The target is a TraR/DksA C4-type zinc finger protein from a candidate division NC10 bacterium.

Target sequence: MRSASQSLLRCLRSEAREVQRRLSAFRRQPHRIVGVPDLPAEGSANLFESALRTSLTQHDEVVRQRLADKSRALAEALERVREGAYGVCQACGCRIPRRRLEAMPTATLCVSCQAQREGVAHAA

Starting binder sequence: PSEATARRLRAWAYREFRARGLARYFFRFLDEAAGEGVFDPALSDEESERRMQEALRRFMRRLARQ

The predicted pose of the binder on its target:
Amino acid sequence: MRSASQSLLRCLRSEAREVQRRLSAFRRQPHRIVGVPDLPAEGSANLFESALRTSLTQHDEVVRQRLADKSRALAEALERVREGAYGVCQACGCRIPRRRLEAMPTATLCVSCQAQREGVAHAA
Amino acid sequence: PSEATARRLRAWAYREFRARGLARYFFRFLDEAAGEGVFDPALSDEESERRMQEALRRFMRRLARQ
């Protein structure tokens, strides 16, 4: 039982480091994404260039937001490990199956409680 | 007790342990409560609830004496 906890903890730490590294890359180089030159507004061609820049910026923000959400979930999972609460379903207090934690180390609900929440269409 | 009541009692106890910063003792508490018969299928929902509350109080008193 307890030997699997070391493997999951190693996975959590490794993923947290990777996500933080990717987030740091966004902070450091927000404009390197496509190699498109920074063009100020110019004549009649600027509408296309402005739309392209907006689309690329929106894509980067979606990726960054996903990484930030993942980073937060990993940090919360690690905090539960420190508290001794890792693997407890937050809704019903049962043990979350090891197979579920191996597939999704940040899970906070057992399968049954997760299915009930998804029926409500709740944003986590 | 019914399955719904058993789930509710475990969730309640988990919240009590977590609110006190004692989450690391929660599974030990559950094991002890089960061994004391709190979840005996022959018990009514009300009797299981009473026993769970009493078991939680006893467990918390033992921790406080340490």

All structures and binding effects described here are computed predictions, not experimental measurements.

## Mutant 1: Phe27→Trp

With Phe27→Trp in its second helix, the binder is predicted to bind more weakly than the starting design. Phe27 rests against target Val88 and Arg95, whereas the mutant has no reliable placement on the target. Tryptophan is also aromatic, but its larger ring system may fit this surface poorly. The starting sequence remains the working design.

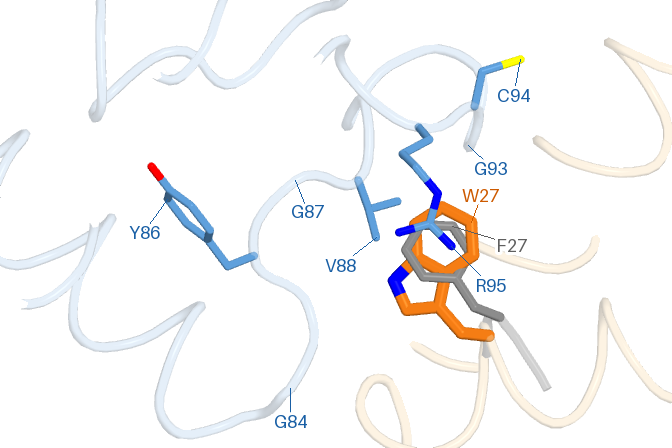
Phe27→Trp near target Val88 and Arg95, with the old side chain in gray, the new one in orange and target residues in blue. Dashes in these pictures mark polar contacts in a single prediction; the text goes by what most predictions agree on, which may be fewer bonds.

## Mutant 2: Arg7→Gln

The Arg7→Gln mutant is predicted to bind more weakly. Arg7, in the binder's first helix, lies against target Cys92, and with glutamine the arrangement of the complex becomes uncertain. Glutamine is shorter and uncharged, so the loss could reflect either reach or charge. Arg7 stays.

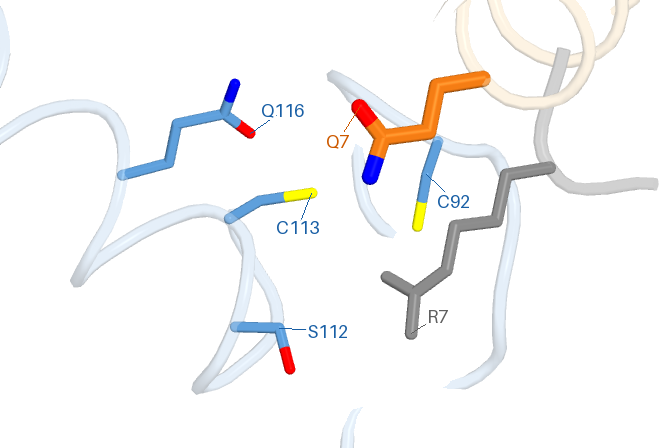
Arg7→Gln beside target Cys92, Ser112, Cys113 and Gln116.

## Mutant 3: Arg7→Tyr

Placing a ring at the same position, Arg7→Tyr, gives a binder that is also predicted to bind more weakly. No dependable complex emerges to show what replaces the contact with target Cys92. The glutamine and tyrosine results together suggest that neither polarity nor bulk substitutes for arginine's long, flexible, charged side chain. The working design is unchanged.

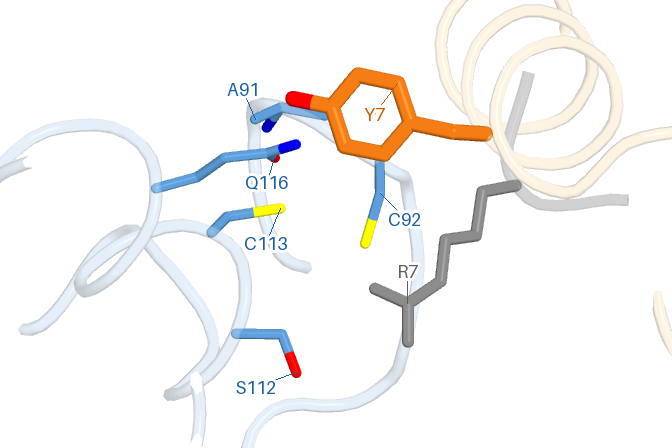
Arg7→Tyr with target Ala91, Cys92, Ser112, Cys113 and Gln116.

## Mutant 4: Ala11→Gly

Ala11→Gly, in the first helix, yields a binder that is predicted to bind more tightly. Ala11 presses against target Cys92 and forms a backbone-to-backbone hydrogen bond with it, while Gly11 only grazes Ala91, Cys92 and Gly93. These lighter contacts do not explain the gain. Glycine usually destabilizes a helix, but removing the methyl group may let this one settle more comfortably against the target loop. This mutant becomes the working design.

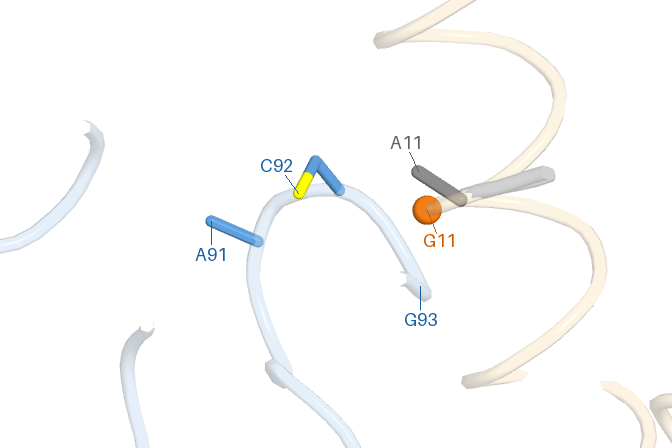
Ala11→Gly next to target Ala91, Cys92 and Gly93.

## Mutant 5: Phe27→Trp

When Phe27→Trp is made in the design carrying Gly11, the binder is predicted to bind much more weakly. Phenylalanine again contacts target Val88 and Arg95, and tryptophan again leaves the binding mode unresolved. A loss in both backgrounds points to a local mismatch with the larger ring. Phe27 is retained.

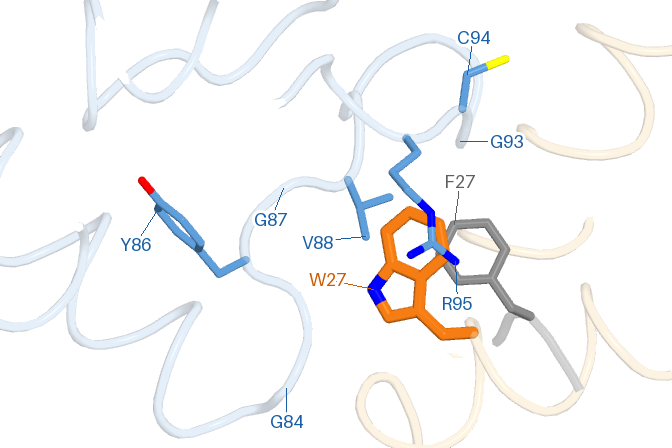
Phe27→Trp in the Gly11 background, near target Val88, Gly93 and Arg95.

## Mutant 6: Arg15→Ala

The change Arg15→Ala produces a mutant predicted to bind more weakly. From the first helix, Arg15 hydrogen bonds to the backbone of target Gln90, whereas alanine makes no lasting contact. Arginine's guanidinium group is a good donor for exposed backbone carbonyls, and losing that link probably accounts for the decline. The working design keeps Arg15.

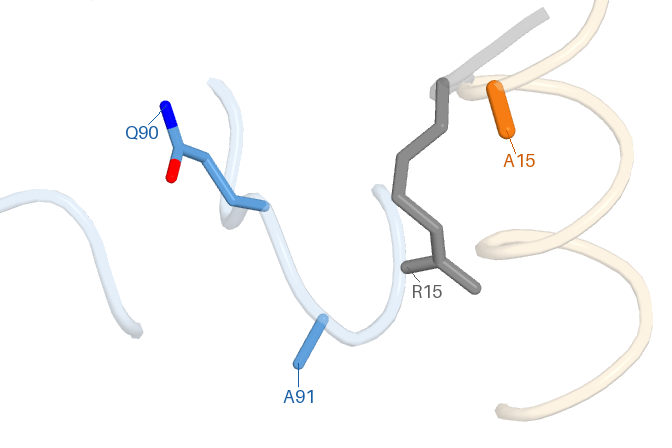
Arg15→Ala opposite target Gln90 and Ala91.

## Mutant 7: Arg18→Ala

With Arg18→Ala, the binder is predicted to bind much more weakly. Arg18, further along the first helix, forms a salt bridge with target Glu83 and lies against target Arg80. The alanine mutant cannot be placed with confidence. Although the two arginines bring like charges close together, the salt bridge and packing appear to outweigh any repulsion. The change is discarded.

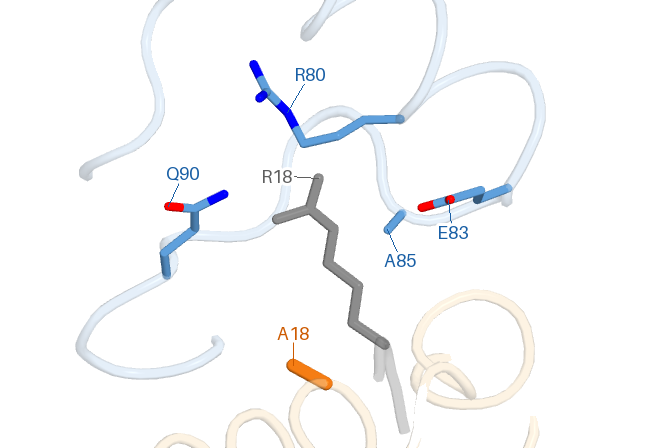
Arg18→Ala with target Arg80, Glu83, Ala85 and Gln90.

## Mutant 8: Ala23→Ile

Ala23→Ile, in the second helix, is predicted to make the binder bind much more weakly. Ala23 meets target Ala85, but isoleucine gives no well-defined complex. Two alanines in contact allow their backbones to approach closely, so a larger, branched side chain may hold the proteins apart. Ala23 remains.

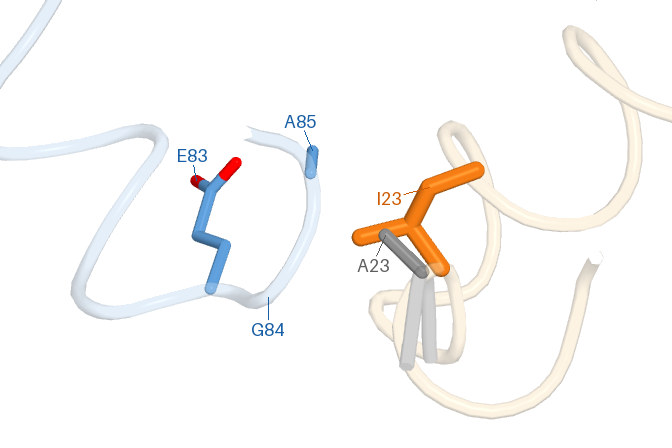
Ala23→Ile beside target Glu83, Gly84 and Ala85.

## Mutant 9: Arg18→Leu

The Arg18→Leu mutant is predicted to bind much more weakly. Leucine offers more nonpolar surface than alanine for packing on target Arg80, but it cannot form the salt bridge with Glu83, and the binder's placement is again uncertain. Both substitutions suggest that the position needs arginine's reach and positive charge, so Arg18 is kept.

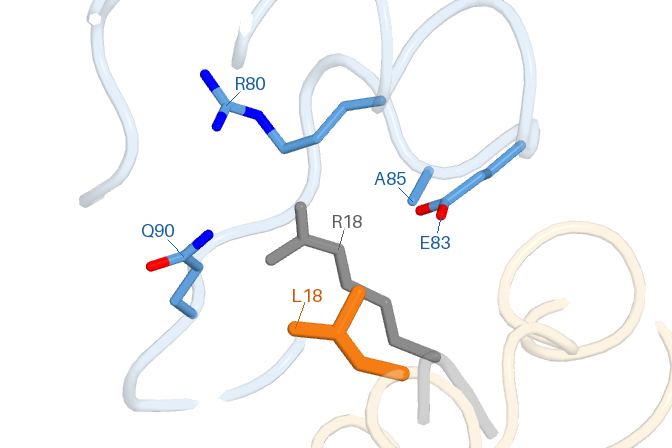
Arg18→Leu near target Arg80, Glu83 and Ala85.

## Mutant 10: Arg15→Tyr

After Arg15→Tyr, the binder is predicted to bind much more weakly. The hydrogen bond from Arg15 to the backbone of target Gln90 gives way to a complex with no trustworthy geometry. Tyrosine can donate a hydrogen bond, but its rigid ring may misplace the hydroxyl and crowd the loop, which could explain a larger loss than with alanine. The working design stands.

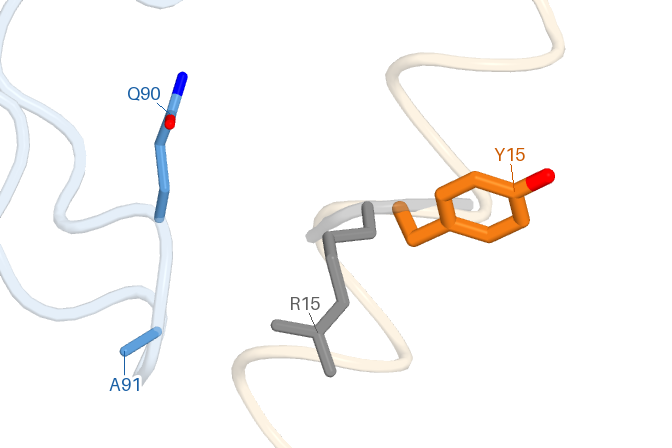
Arg15→Tyr beside target Gln90 and Ala91.

## Mutant 11: Ala6→Tyr

The mutant carrying Ala6→Tyr, early in the first helix, is predicted to bind more tightly. Neither alanine nor tyrosine makes a persistent contact with the target. The difference appears a helical turn away, where binder Arg10 gains packing against target Gly93 and Cys94. Tyrosine may help position that arginine or steady the helix, although the contacts do not establish how. The working design now carries Tyr6 and Gly11.

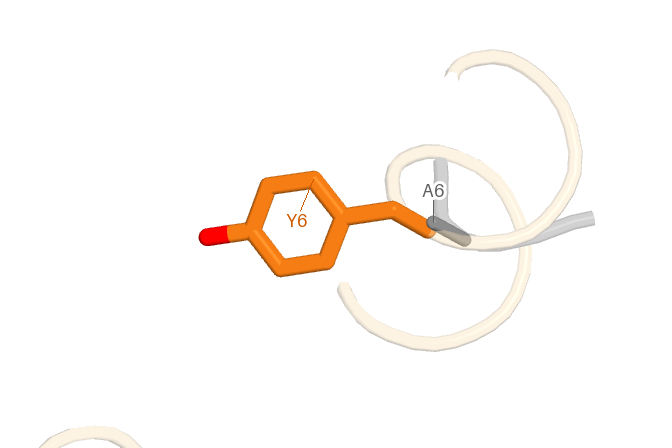
Ala6→Tyr, with no target residue near enough to be drawn.

## Mutant 12: Phe27→Thr

Phe27→Thr gives a binder predicted to bind much more weakly. Small, polar threonine is unlikely to cover target Val88 and Arg95 as the phenyl ring does, and the mutant finds no convincing position on the target. With both larger and smaller residues disfavored, the site seems to suit phenylalanine's size and shape. Phe27 stays in place.

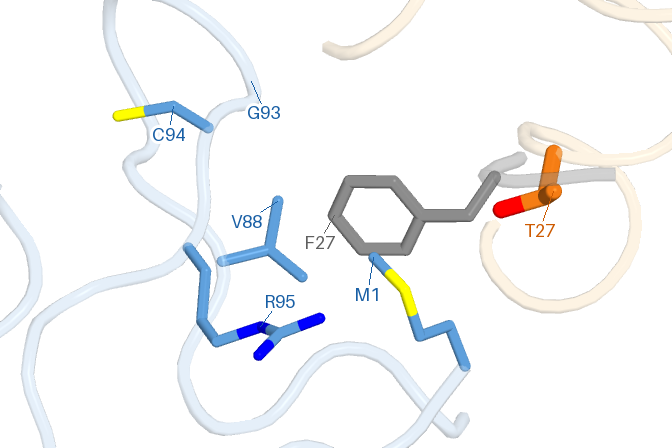
Phe27→Thr near target Val88, Gly93, Cys94 and Arg95.

## Mutant 13: Gly11→Arg

With Gly11→Arg, the mutant is predicted to bind much more weakly. In the current working design, Gly11 forms a backbone-to-backbone hydrogen bond with target Cys92, but with arginine no reliable complex is obtained. Such a bond requires the main chains to lie close together, probably leaving little room for a long side chain. Gly11 is retained.

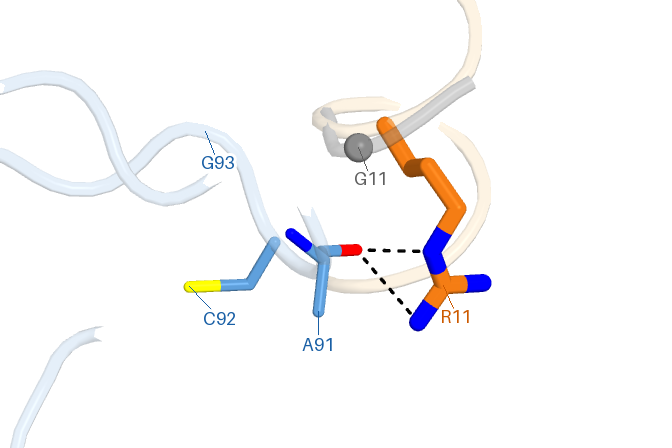
Gly11→Arg against target Ala91, Cys92 and Gly93.

## Mutant 14: Gly11→Trp

The binder bearing Gly11→Trp is likewise predicted to bind much more weakly. Tryptophan puts a bulky, rigid group where the helix hydrogen bonds to target Cys92, and the binding mode becomes uncertain. Glycine is favored over alanine, arginine and tryptophan alike, which suggests that space is the constraint. The change is not carried forward.

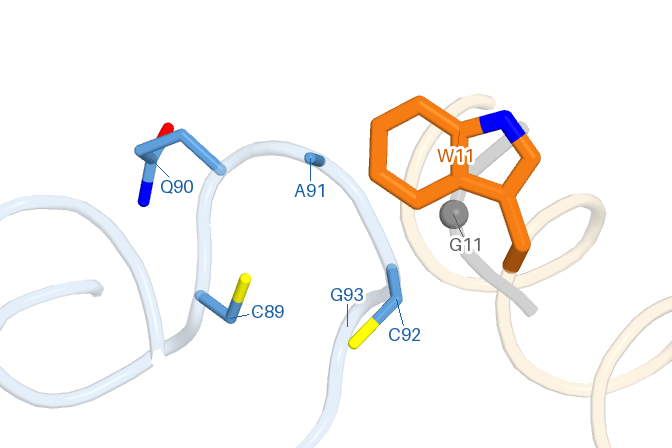
Gly11→Trp with target Cys89, Gln90, Ala91, Cys92 and Gly93.

## Mutant 15: Arg10→Tyr

Arg10→Tyr, in the first helix, is predicted to make the binder bind much more weakly. Arg10 lies along target Cys92, Gly93 and Cys94 and hydrogen bonds to the Cys92 backbone. The tyrosine mutant has no secure placement. A stiff ring probably cannot follow the loop and present a donor as arginine does. Arg10 remains.

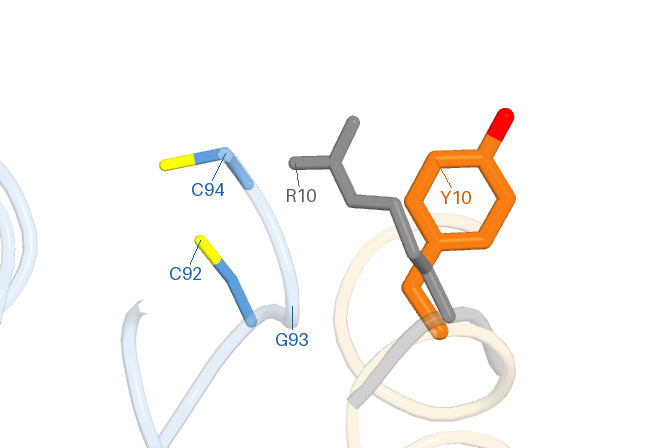
Arg10→Tyr, laid onto the working design's pose, beside target Cys92, Gly93 and Cys94.

## Mutant 16: Arg10→Val

The Arg10→Val mutant is also predicted to bind much more weakly. Valine is too short to reproduce arginine's packing from target Cys92 to Cys94, and its side chain cannot hydrogen bond. The complex is again poorly defined, so the contributions of length and polarity cannot be separated. The working design is unchanged.

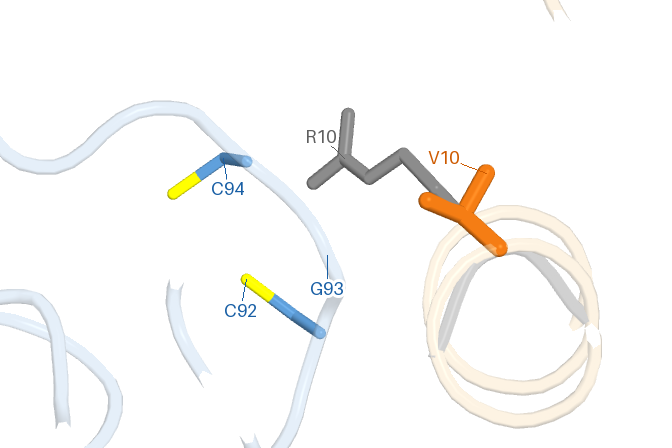
Arg10→Val, superimposed on the working design's pose, near target Cys92, Gly93 and Cys94.

## Mutant 17: Tyr14→Phe

With Tyr14→Phe in the first helix, the binder is predicted to bind more tightly. Tyr14 contacts target Val88, Gln90 and Gly93. Phenylalanine keeps Val88 and Gln90 but exchanges Gly93 for Ala85, and binder Arg18 also gains contact with Ala85. The tyrosine hydroxyl has no apparent hydrogen-bond partner on the target, so removing it may let the ring sit better on this largely nonpolar patch. Phe14 joins Tyr6 and Gly11 in the working design.

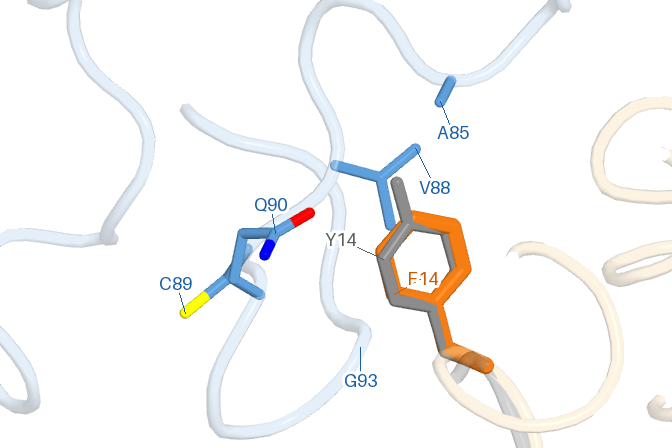
Tyr14→Phe among target Ala85, Val88, Gln90 and Gly93.

## Mutant 18: Arg10→Met

Arg10→Met results in a binder predicted to bind much more weakly. Methionine only brushes target Cys92 and Gly93, losing the contact with Cys94 and the hydrogen bond to the Cys92 backbone. Since methionine is itself long and flexible, the result suggests that arginine's charged, hydrogen-bonding tip matters, in keeping with the tyrosine and valine mutants. Arg10 is kept.

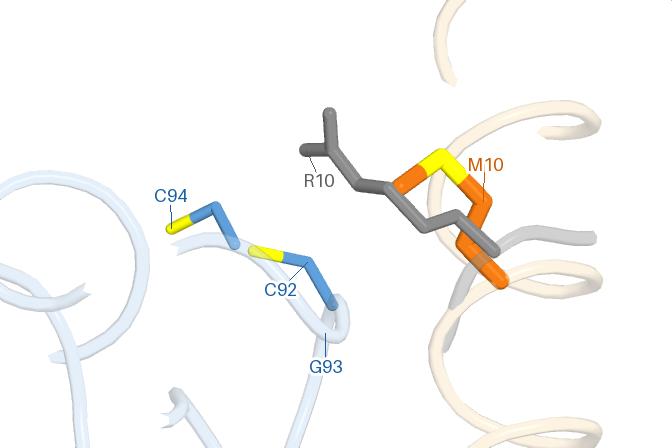
Arg10→Met alongside target Cys92, Gly93 and Cys94.

## Mutant 19: Ala23→Tyr

The mutant with Ala23→Tyr is predicted to bind much more weakly. The close contact between binder Ala23 and target Ala85 is replaced by a complex of uncertain arrangement. As with isoleucine, the likely cause is too much bulk in a narrow space. The change is set aside.

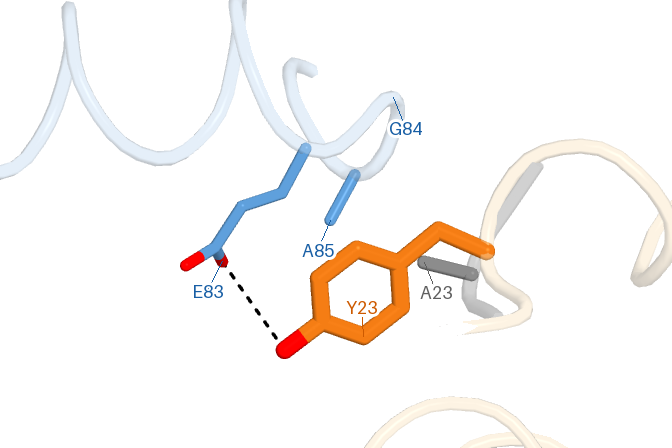
Ala23→Tyr near target Glu83, Gly84 and Ala85.

## The final design

The best design carries Ala6→Tyr/Ala11→Gly/Tyr14→Phe. It is predicted to bind much more tightly than the starting binder, and its interface is modelled with confidence.

Final binder sequence: PSEATYRRLRGWAFREFRARGLARYFFRFLDEAAGEGVFDPALSDEESERRMQEALRRFMRRLARQ

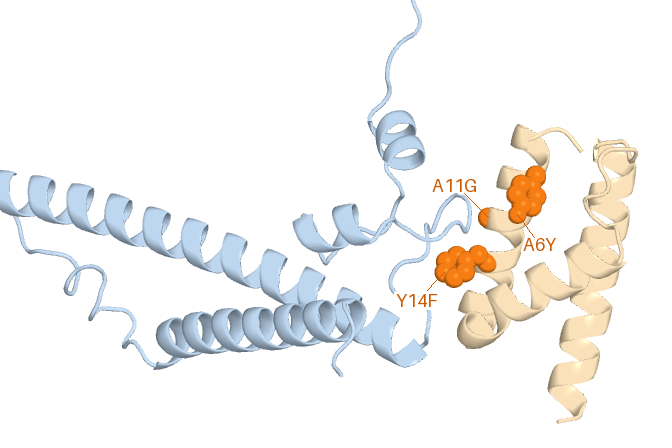
The final complex, with the target in pale blue, the binder in pale orange and the side chains that differ from the start as orange spheres.

## What this target wants from a binder

The predictions favor a binder that fits closely against the target loop from Ala85 to Arg95. Where the helices come nearest, they favor small residues: Gly11 against the backbone of target Cys92, and Ala23 against target Ala85.

Around target Val88, they favor phenyl rings. Binder Phe14 also contacts Ala85 and Gln90, and Phe27 reaches Arg95. Phe26 covers Val88 and Gly93, although no mutant tests it.

Arginines on the first helix supply much of the remaining interface. Arg7 rests on target Cys92, Arg10 hydrogen bonds to the Cys92 backbone while lying along the loop, Arg15 hydrogen bonds to the backbones of Gln90 and Ala91, and Arg18 forms a salt bridge with Glu83. Tyrosine is favored over alanine at binder position 6, apparently through an indirect effect.

The predictions argue against adding bulk at binder positions 11 and 23, restoring the hydroxyl at 14, placing tryptophan or threonine at 27, or replacing these arginines with any of the uncharged residues tried.